# Reviewing a minibinder against RaiA

The target is the ribosome-associated translation inhibitor RaiA from Gemmatimonadetes: MRTIVTARNTDVSDIREIIEARFTNLTRFEPRASKAEIVFTGEKTQVRAAAVISVDRARPVHGEAAGPDARTALDRLADKLGNQLRRNHDRYNEHSAPPMDELFGNPFEAGGEAG

The starting design is a 94-residue minibinder: EISVFDIVLEIAKNLSPEERGKFKKVAKKMSNIYFNDDDGDDDDDDEFEDIDFDDEAVMLFLERAAANGISKDYALAMLGIVWRNFLGDDDEEQ

Predicted complex (target, then binder):
């Protein structure tokens, strides 16, 4: 998943890799999640984080959260978005998307002789 | 890669105060539609009917988003984020 991060009144460059890893991990719930744009906003007593995640051929998911620092806001936001992705995937995938086994096609089993 | 945030800022820079006010009203409505989540109920899905998508700045925004491969729903949700974090709290002192 590609991520675009914007920050206002706060510096999140030191957690950039953590942001990317957390959002990439969300593809476990929805492999069609392809892009996210995340905005962090620093306030006097908290950091707010909000994001939209693009899901191929589906409606995007969105959410926001806040915490005493950017890392906490990120963690809360990722949990909220993960819950949304899981709910949307369950509703949508009453067999509307192919399972992972069909994506693999198991080409290795076609040639299972010892060579 | 172009962010929706950059598109909003570029458009807003070129608007008159009146045009910017109309654009901000649409952004505020998007924020309310996408991020008004007191209970997580979606009964407000029909609230889109009052949105003035005929506004020139809104049409330009959606056209720029589409030119960059950004879907309408994604762009509108991001407009709501930009409102909450950049447009609604930080009005210009003019």

The site lies across RaiA's beta strands, where the binder's fourth helix covers target Val39, Ala50, Ala51 and Val52. Charged target residues border this nonpolar patch, among them Lys35, Glu37, Arg59 and Glu64. All structures and binding outcomes here come from prediction, and none has been measured.

Each heading names the binder mutations made together on the template, which is the best design so far.

## Phenylalanine 5 to glutamate, phenylalanine 35 to serine, tyrosine 74 to glutamate, isoleucine 81 to valine

In the starting design, Phe5 touches target Thr6, Phe35 covers target His62 through Glu64, Tyr74 meets target Val52 and Pro60, and Ile81 rests on target Val39, Ala50 and Ala51. The mutant is predicted to bind more weakly. It has no reliable pose, though removing so much nonpolar surface is a plausible cause.

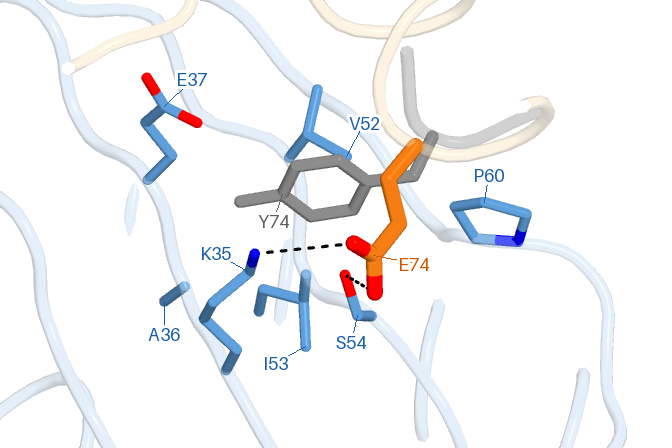
Tyrosine 74 to glutamate near target Glu37, Val52 and Pro60, with the old side chain gray, the new orange and target residues blue. Here and below, any dashes link polar atoms that lie close in one sampled model; the text follows the consensus of the predictions, so the two can differ.

## Phenylalanine 35 to leucine, tyrosine 74 to glutamate, alanine 77 to leucine

Phe35 lies against target His62, while Tyr74 and Ala77 share target Val52. The predicted effect is negative. In a shifted pose, Leu35 loses steady contact and Leu77 reaches target Pro60 and His62. Glu74 pairs with target Lys35 but sits near target Glu37, so repulsion may offset that gain.

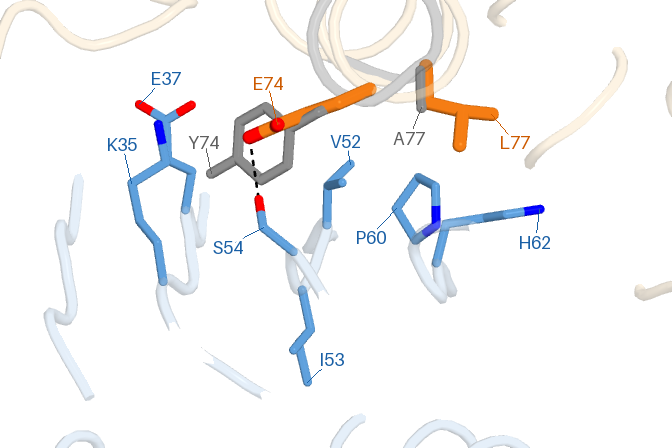
Tyrosine 74 to glutamate and alanine 77 to leucine, with target Lys35, Glu37 and Val52.

## Phenylalanine 5 to alanine, aspartate 41 to proline, alanine 66 to lysine, asparagine 85 to leucine

Phe5 touches target Thr6, and Asn85, on the fourth helix, hydrogen-bonds to target Arg8 and Thr41. Asp41 and Ala66 lack steady contacts. This set is predicted to boost binding and becomes the template. Leu85 spreads across target Val39, Thr41 and Arg48 through Ala50, suggesting that nonpolar packing here outweighs the lost hydrogen bonds.

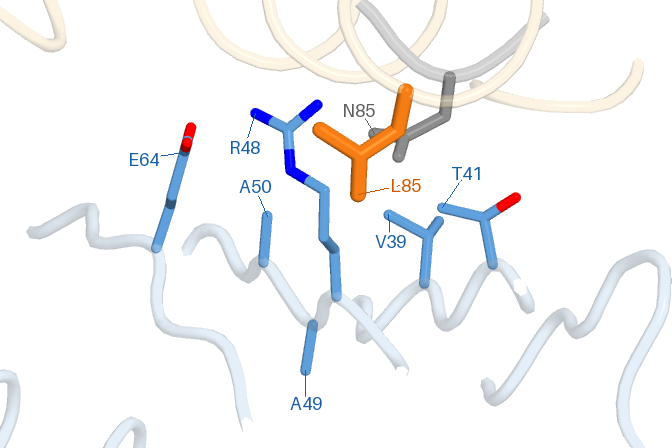
Asparagine 85 to leucine among target Val39, Thr41 and Ala50.

## Isoleucine 2 to tyrosine, leucine 85 to lysine, leucine 87 to alanine

Ile2 grazes target Ile4, Leu85 covers target Val39 and Ala50, and Leu87 has no regular partner. Predicted binding is far weaker. No dependable pose emerges, but placing lysine's charge on a nonpolar patch is probably costly.

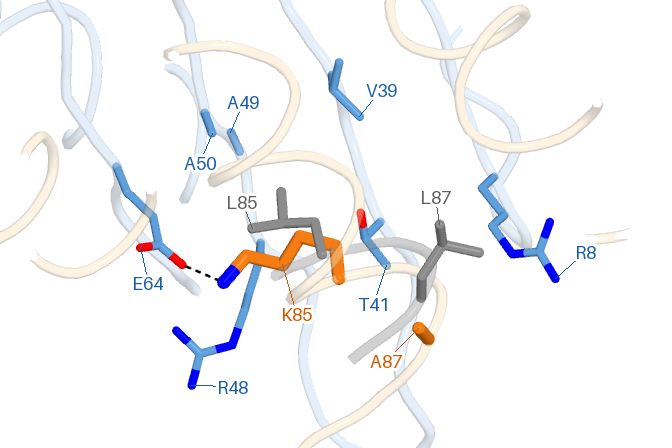
Leucine 85 to lysine and leucine 87 to alanine, with target Arg8, Val39 and Ala50.

## Serine 3 to histidine, aspartate 37 to threonine, aspartate 73 to tyrosine, leucine 85 to valine

Ser3 hydrogen-bonds to target Glu37, Asp73 forms a salt bridge with target Arg59, and Leu85 reaches target Arg48 through Ala50. The binder's Asp37 is unengaged. These mutations are predicted to diminish binding sharply. The hydrogen bond and bridge disappear, and Val85 retains only target Val39 and Thr41. Any of these losses could contribute.

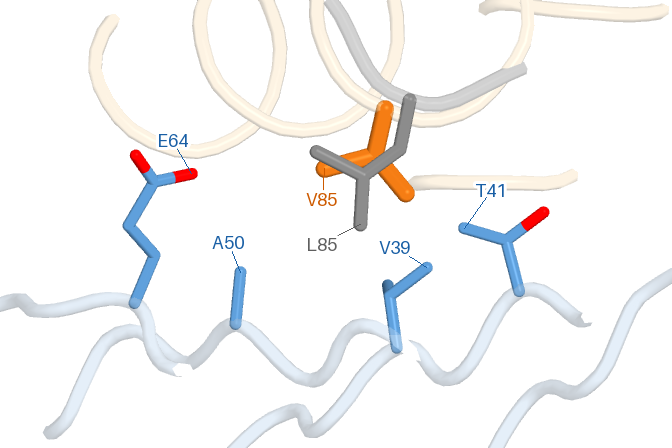
Leucine 85 to valine near target Val39 and Thr41, with the old binder overlaid on the new pose.

## Valine 4 to alanine, aspartate 37 to glutamate, phenylalanine 86 to methionine, leucine 87 to isoleucine

Val4 bonds through its backbone to target Glu37, and Phe86 contacts target Thr6, Arg8, Val39 and Thr41. Asp37 and Leu87 make no lasting contact. Predicted binding is essentially unchanged, and the template stays. Ala4 keeps the backbone bond and Met86 still covers target Thr6 and Val39, which may explain the tolerance.

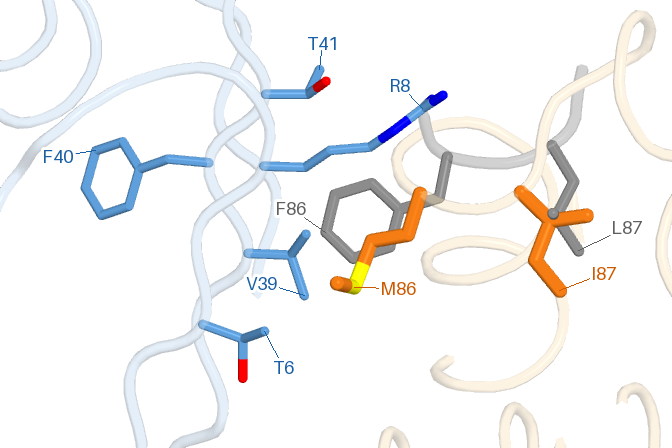
Phenylalanine 86 to methionine and leucine 87 to isoleucine, with target Thr6, Arg8 and Val39.

## Alanine 5 to arginine, phenylalanine 35 to leucine, tyrosine 74 to glutamate, leucine 85 to tyrosine

Ala5's backbone bonds to target Glu37, while Phe35, Tyr74 and Leu85 lie against target His62, Val52 and Val39, respectively. The predicted effect is strongly negative. Without a trustworthy pose the cause is uncertain, although Glu74 again accompanies a decline.

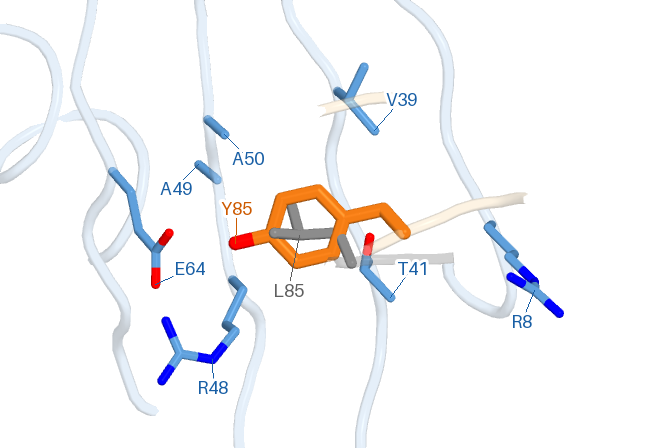
Leucine 85 to tyrosine beside target Val39, Arg48 and Glu64.

## Serine 3 to glycine, methionine 59 to arginine, phenylalanine 86 to isoleucine

Ser3 bonds to target Glu37, Phe86 sits by target Arg8 and Val39, and Met59, in the third helix, has no steady partner. This mutant is predicted to bind more tightly and is carried forward. Ile86 adds a backbone hydrogen bond to target Arg8, and Tyr74 gains a hydrogen bond to target Glu37. These may compensate for the missing serine bond and reduced packing.

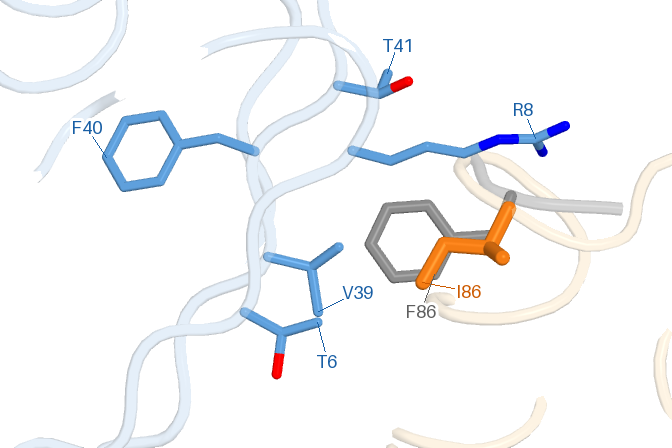
Phenylalanine 86 to isoleucine near target Thr6, Arg8 and Val39.

## Valine 4 to proline, proline 41 to serine, leucine 87 to tyrosine

Val4, in the first helix, makes a backbone bond to target Glu37. Pro41 and Leu87 merely brush target Arg59 and Arg8, respectively. Much weaker binding is predicted, with no reliable pose. Proline lacks an amide hydrogen and may break the bond that alanine preserves, but the other mutations could also matter.

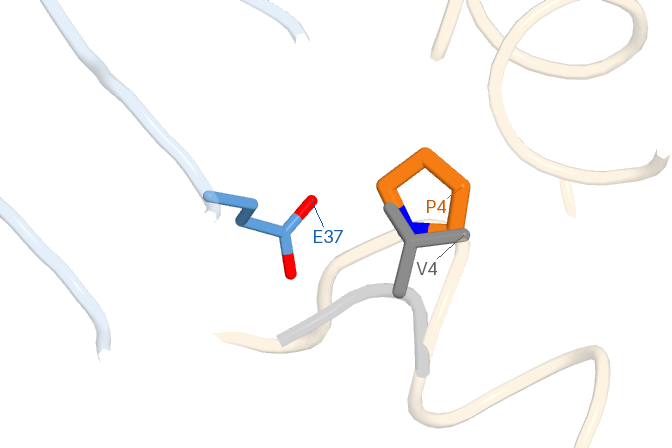
Valine 4 to proline beside target Glu37.

## Glutamate 1 to serine, glutamate 49 to lysine, alanine 77 to isoleucine

Glu1 forms salt bridges with target Arg2 and Lys35, Glu49 is unengaged, and Ala77 scarcely reaches target Val52. The predicted effect is positive, making this the template. Ser1 gives up the bridges, while Ile77 fits against target Val52, Pro60 and His62. Filling that space plausibly outweighs charge pairing at an exposed terminus.

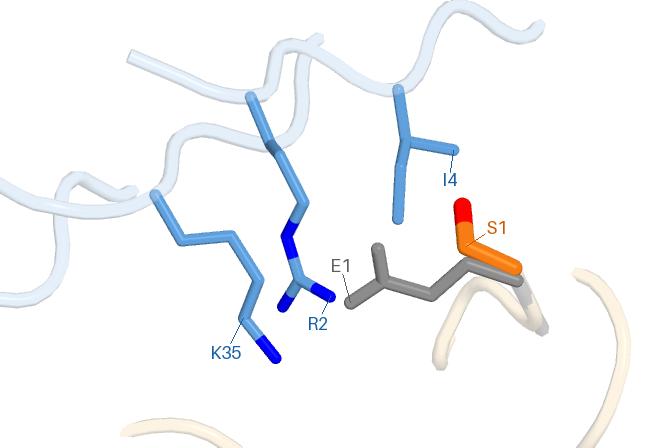
Glutamate 1 to serine near target Arg2, Ile4 and Lys35.

## Aspartate 73 to serine, tyrosine 74 to arginine, isoleucine 81 to methionine, leucine 87 to valine

Asp73 pairs with target Arg59, Tyr74 and Ile81 cover the central patch, and Leu87 skims target Arg8. The mutant is predicted to bind far more weakly. The pose moves and Ser73 loses contact, though Met81 keeps its packing. Arg74 bridges to target Glu37 but leaves target Val52 and approaches the like charge of target Lys35, probably a poor exchange.

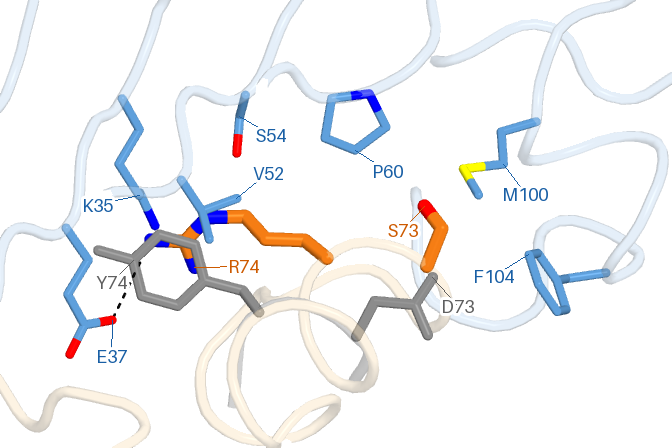
Tyrosine 74 to arginine and aspartate 73 to serine, with target Lys35, Glu37 and Pro60.

## Tyrosine 74 to isoleucine, arginine 84 to lysine, leucine 85 to valine, leucine 87 to alanine

Tyr74 bonds to target Glu37, Arg84 pairs with target Glu64, Leu85 spans target Val39 and Ala50, and Leu87 is peripheral. Predicted binding falls steeply. Lys84 preserves its salt bridge in the altered pose, but Ile74 loses the hydrogen bond, Val85 touches only target Thr41, and Asp73 parts from target Arg59. Valine seems too short for position 85.

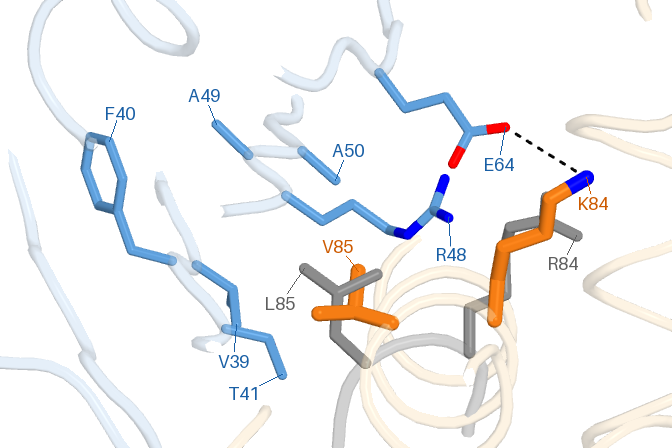
Leucine 85 to valine and arginine 84 to lysine, with target Thr41, Arg48 and Glu64.

## Aspartate 6 to glycine, phenylalanine 35 to tyrosine, aspartate 73 to leucine, isoleucine 86 to valine

Asp6 grazes target Thr6, Phe35 covers target His62 through Glu64, Asp73 bridges to target Arg59, and Ile86 meets target Arg8 and Val39. The combination is predicted to diminish binding greatly. As the binder shifts, Tyr35 nearly disengages, Leu73 offers packing without charge, and Val86 keeps only its backbone bond. The damage is probably spread across the interface.

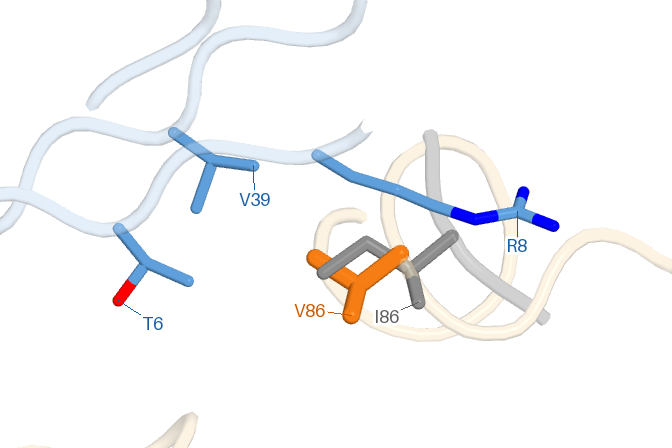
Isoleucine 86 to valine near target Thr6, Arg8 and Val39.

## Isoleucine 70 to leucine, aspartate 73 to glutamate, leucine 85 to tyrosine, isoleucine 86 to methionine

Ile70 brushes target Lys35, Asp73 pairs with target Arg59, and Leu85 and Ile86 share target Val39. The predicted effect is negative. Yet Glu73 keeps the bridge, and Tyr85 adds hydrogen bonds to target Ala49 and Glu64. The pose shifts, and bonds from Tyr74 to target Glu37 and position 86 to target Arg8 vanish. These mixed contacts do not clearly explain the result.

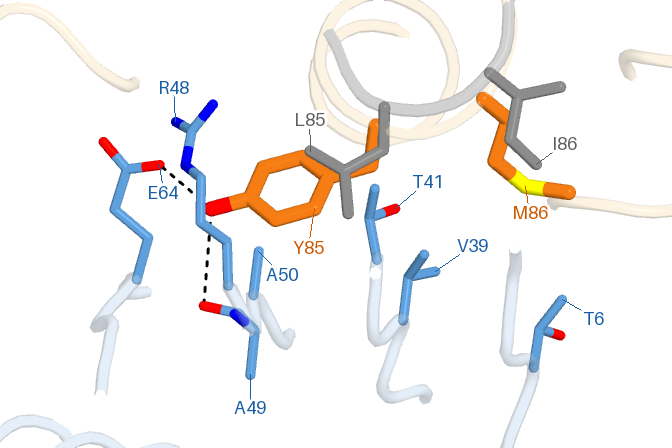
Leucine 85 to tyrosine and isoleucine 86 to methionine, overlaid near target Val39, Ala49 and Glu64.

## Glycine 3 to serine, tyrosine 74 to histidine, isoleucine 81 to threonine, isoleucine 86 to phenylalanine

Gly3 lies near target Glu37, to which Tyr74 bonds, while Ile81 and Ile86 contact target Val39. This mutant is predicted to bind much more weakly. Ser3 regains its hydrogen bond, but His74 loses target Glu37 and Thr81 hardly reaches the nonpolar patch. Since Ser3 and Phe86 occur in earlier templates, the smaller, more polar central residues are likelier causes.

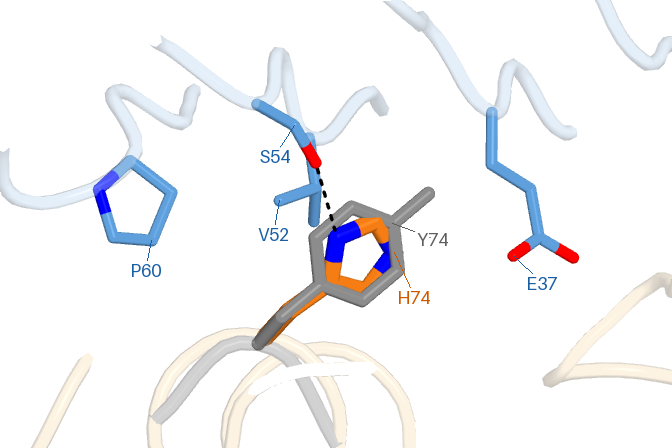
Tyrosine 74 to histidine, overlaid near target Glu37, Val52 and Ser54.

## Alanine 5 to leucine, proline 41 to serine, isoleucine 81 to valine, isoleucine 86 to proline

Ala5 and Ile86 make backbone bonds to target Glu37 and Arg8, respectively. Ile81 covers the central patch, and Pro41 is unengaged. The predicted loss of binding is large. Leu5 gains target Thr6 in a shifted pose, but Val81 loses target Ala51 and Pro86 loses the backbone bond. Proline may distort the helix, since neighbouring Leu85 also leaves target Val39.

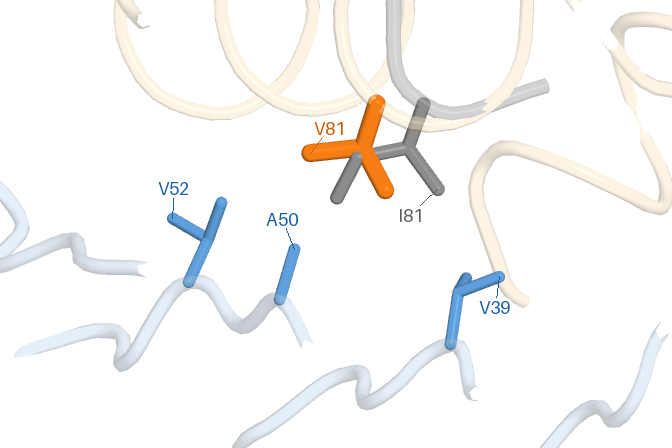
Isoleucine 81 to valine, overlaid near target Val39, Ala50 and Val52.

## Isoleucine 2 to serine, aspartate 6 to asparagine, leucine 85 to glutamate, isoleucine 86 to alanine

Ile2 and Asp6 touch the target only lightly, whereas Leu85 and Ile86 press against target Val39. The predicted effect is strongly negative. Glu85 moves to target Arg8 and Thr41, Ala86 disengages, and Arg84 loses its bridge to target Glu64. The helix end apparently lacks a nonpolar anchor.

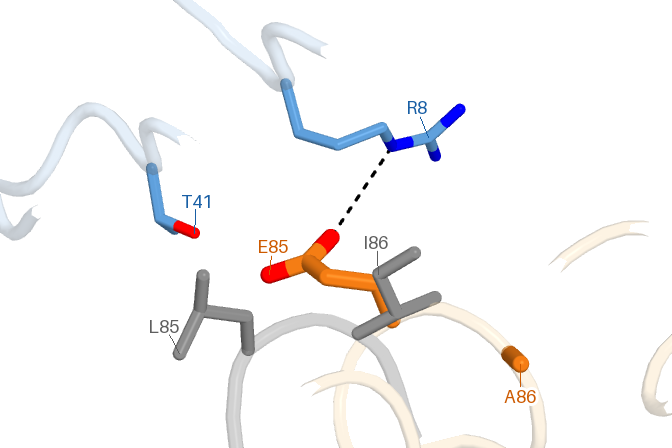
Leucine 85 to glutamate and isoleucine 86 to alanine, overlaid near target Arg8 and Thr41.

## Aspartate 45 to leucine, isoleucine 70 to tyrosine, lysine 72 to leucine, aspartate 73 to glutamate

Asp45, in a loop, and Lys72, on the fourth helix, lack steady contacts. Ile70 skims target Lys35, and Asp73 pairs with target Arg59. The mutant is predicted to bind more tightly and becomes the template. In its adjusted pose, Leu45 meets target Pro99 and Leu103, and Leu72 meets target Met100 and Phe104. Tyr70 rests on target Lys35, while Glu73 keeps the bridge. Covering this additional nonpolar surface likely helps, though no mutation is tested alone.

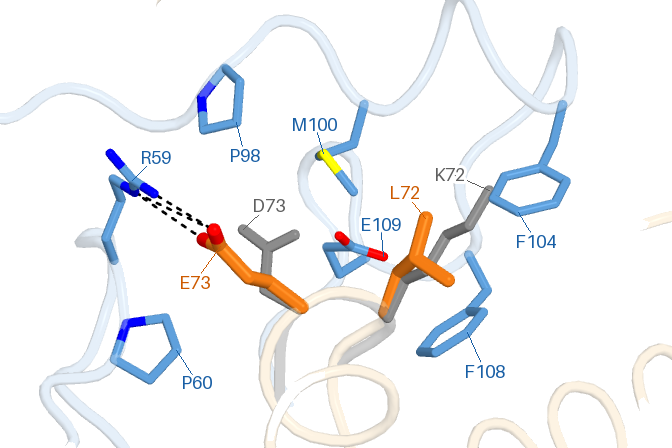
Aspartate 73 to glutamate and lysine 72 to leucine, overlaid near target Arg59, Met100 and Phe104.

## Serine 1 to glutamate, valine 4 to alanine, leucine 45 to glutamate

Ser1 hydrogen-bonds to target Arg2, Val4's backbone bonds to target Glu37, and Leu45 contacts target Pro99 and Leu103. These mutations are predicted to diminish binding. Glu1 restores its salt bridges and Ala4 keeps the backbone bond, but the pose shifts and Glu45 only grazes target Leu103. Lost nonpolar packing is the likeliest reason.

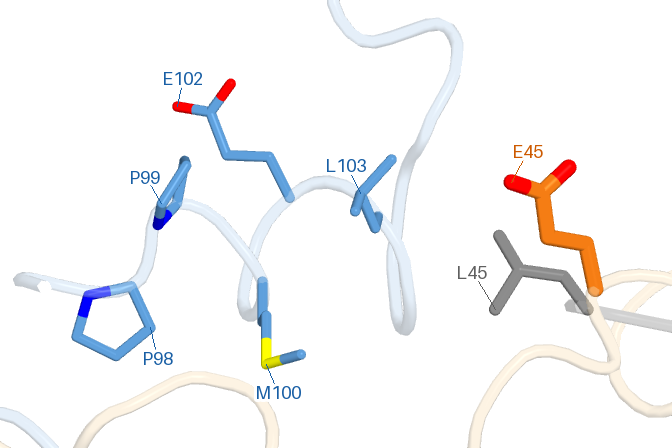
Leucine 45 to glutamate near target Pro99, Glu102 and Leu103.

## The resulting design

The best design is the template that introduces Leu45, Tyr70, Leu72 and Glu73. It also inherits Ser1, Gly3, Ala5, Pro41, Lys49, Arg59, Lys66, Ile77, Leu85 and Ile86. Its interface is modelled with confidence, and it is predicted to bind far more tightly than the start.

Its sequence is: SIGVADIVLEIAKNLSPEERGKFKKVAKKMSNIYFNDDDGPDDDLDEFKDIDFDDEAVRLFLERAKANGYSLEYALIMLGIVWRLILGDDDEEQ

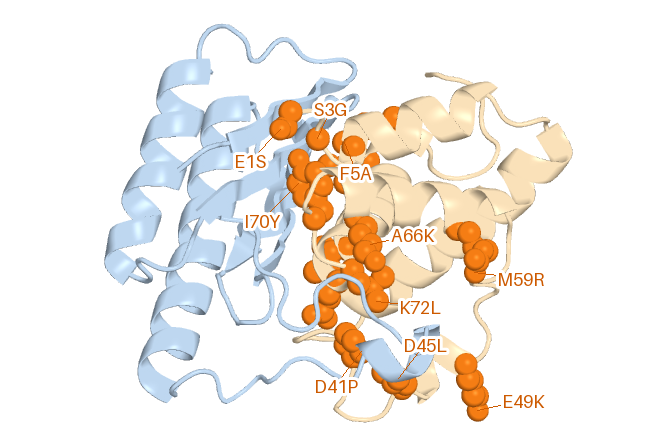
The final complex, with the target pale blue, the binder pale orange and side chains that differ from the start as orange spheres.

## What the predictions favor

Because the mutations come in groups, individual preferences remain inferences. The predictions favor a helix that lays substantial nonpolar side chains across RaiA's strands: Ile77 against target Val52 and Pro60, Ile81 and Leu85 over target Val39 and Ala50, and Ile86 beside target Arg8. Methionine and phenylalanine can also serve at 86. Phe35 covers target His62 through Glu64, while Leu45 and Leu72 extend the interface to target Met100, Leu103 and Phe104.

Around this core, the favored designs have Tyr74 both packing and hydrogen-bonding, an acidic residue at 73 for target Arg59, a basic one at 84 for target Glu64, and backbone groups at 4 and 5 available to target Glu37.

The predictions argue against replacing Tyr74, neutralizing position 73, shrinking positions 81, 85 or 86, placing charge at 85 or an acid at 45, and putting proline at 4 or 86. Added salt bridges do not appear to repay lost nonpolar packing.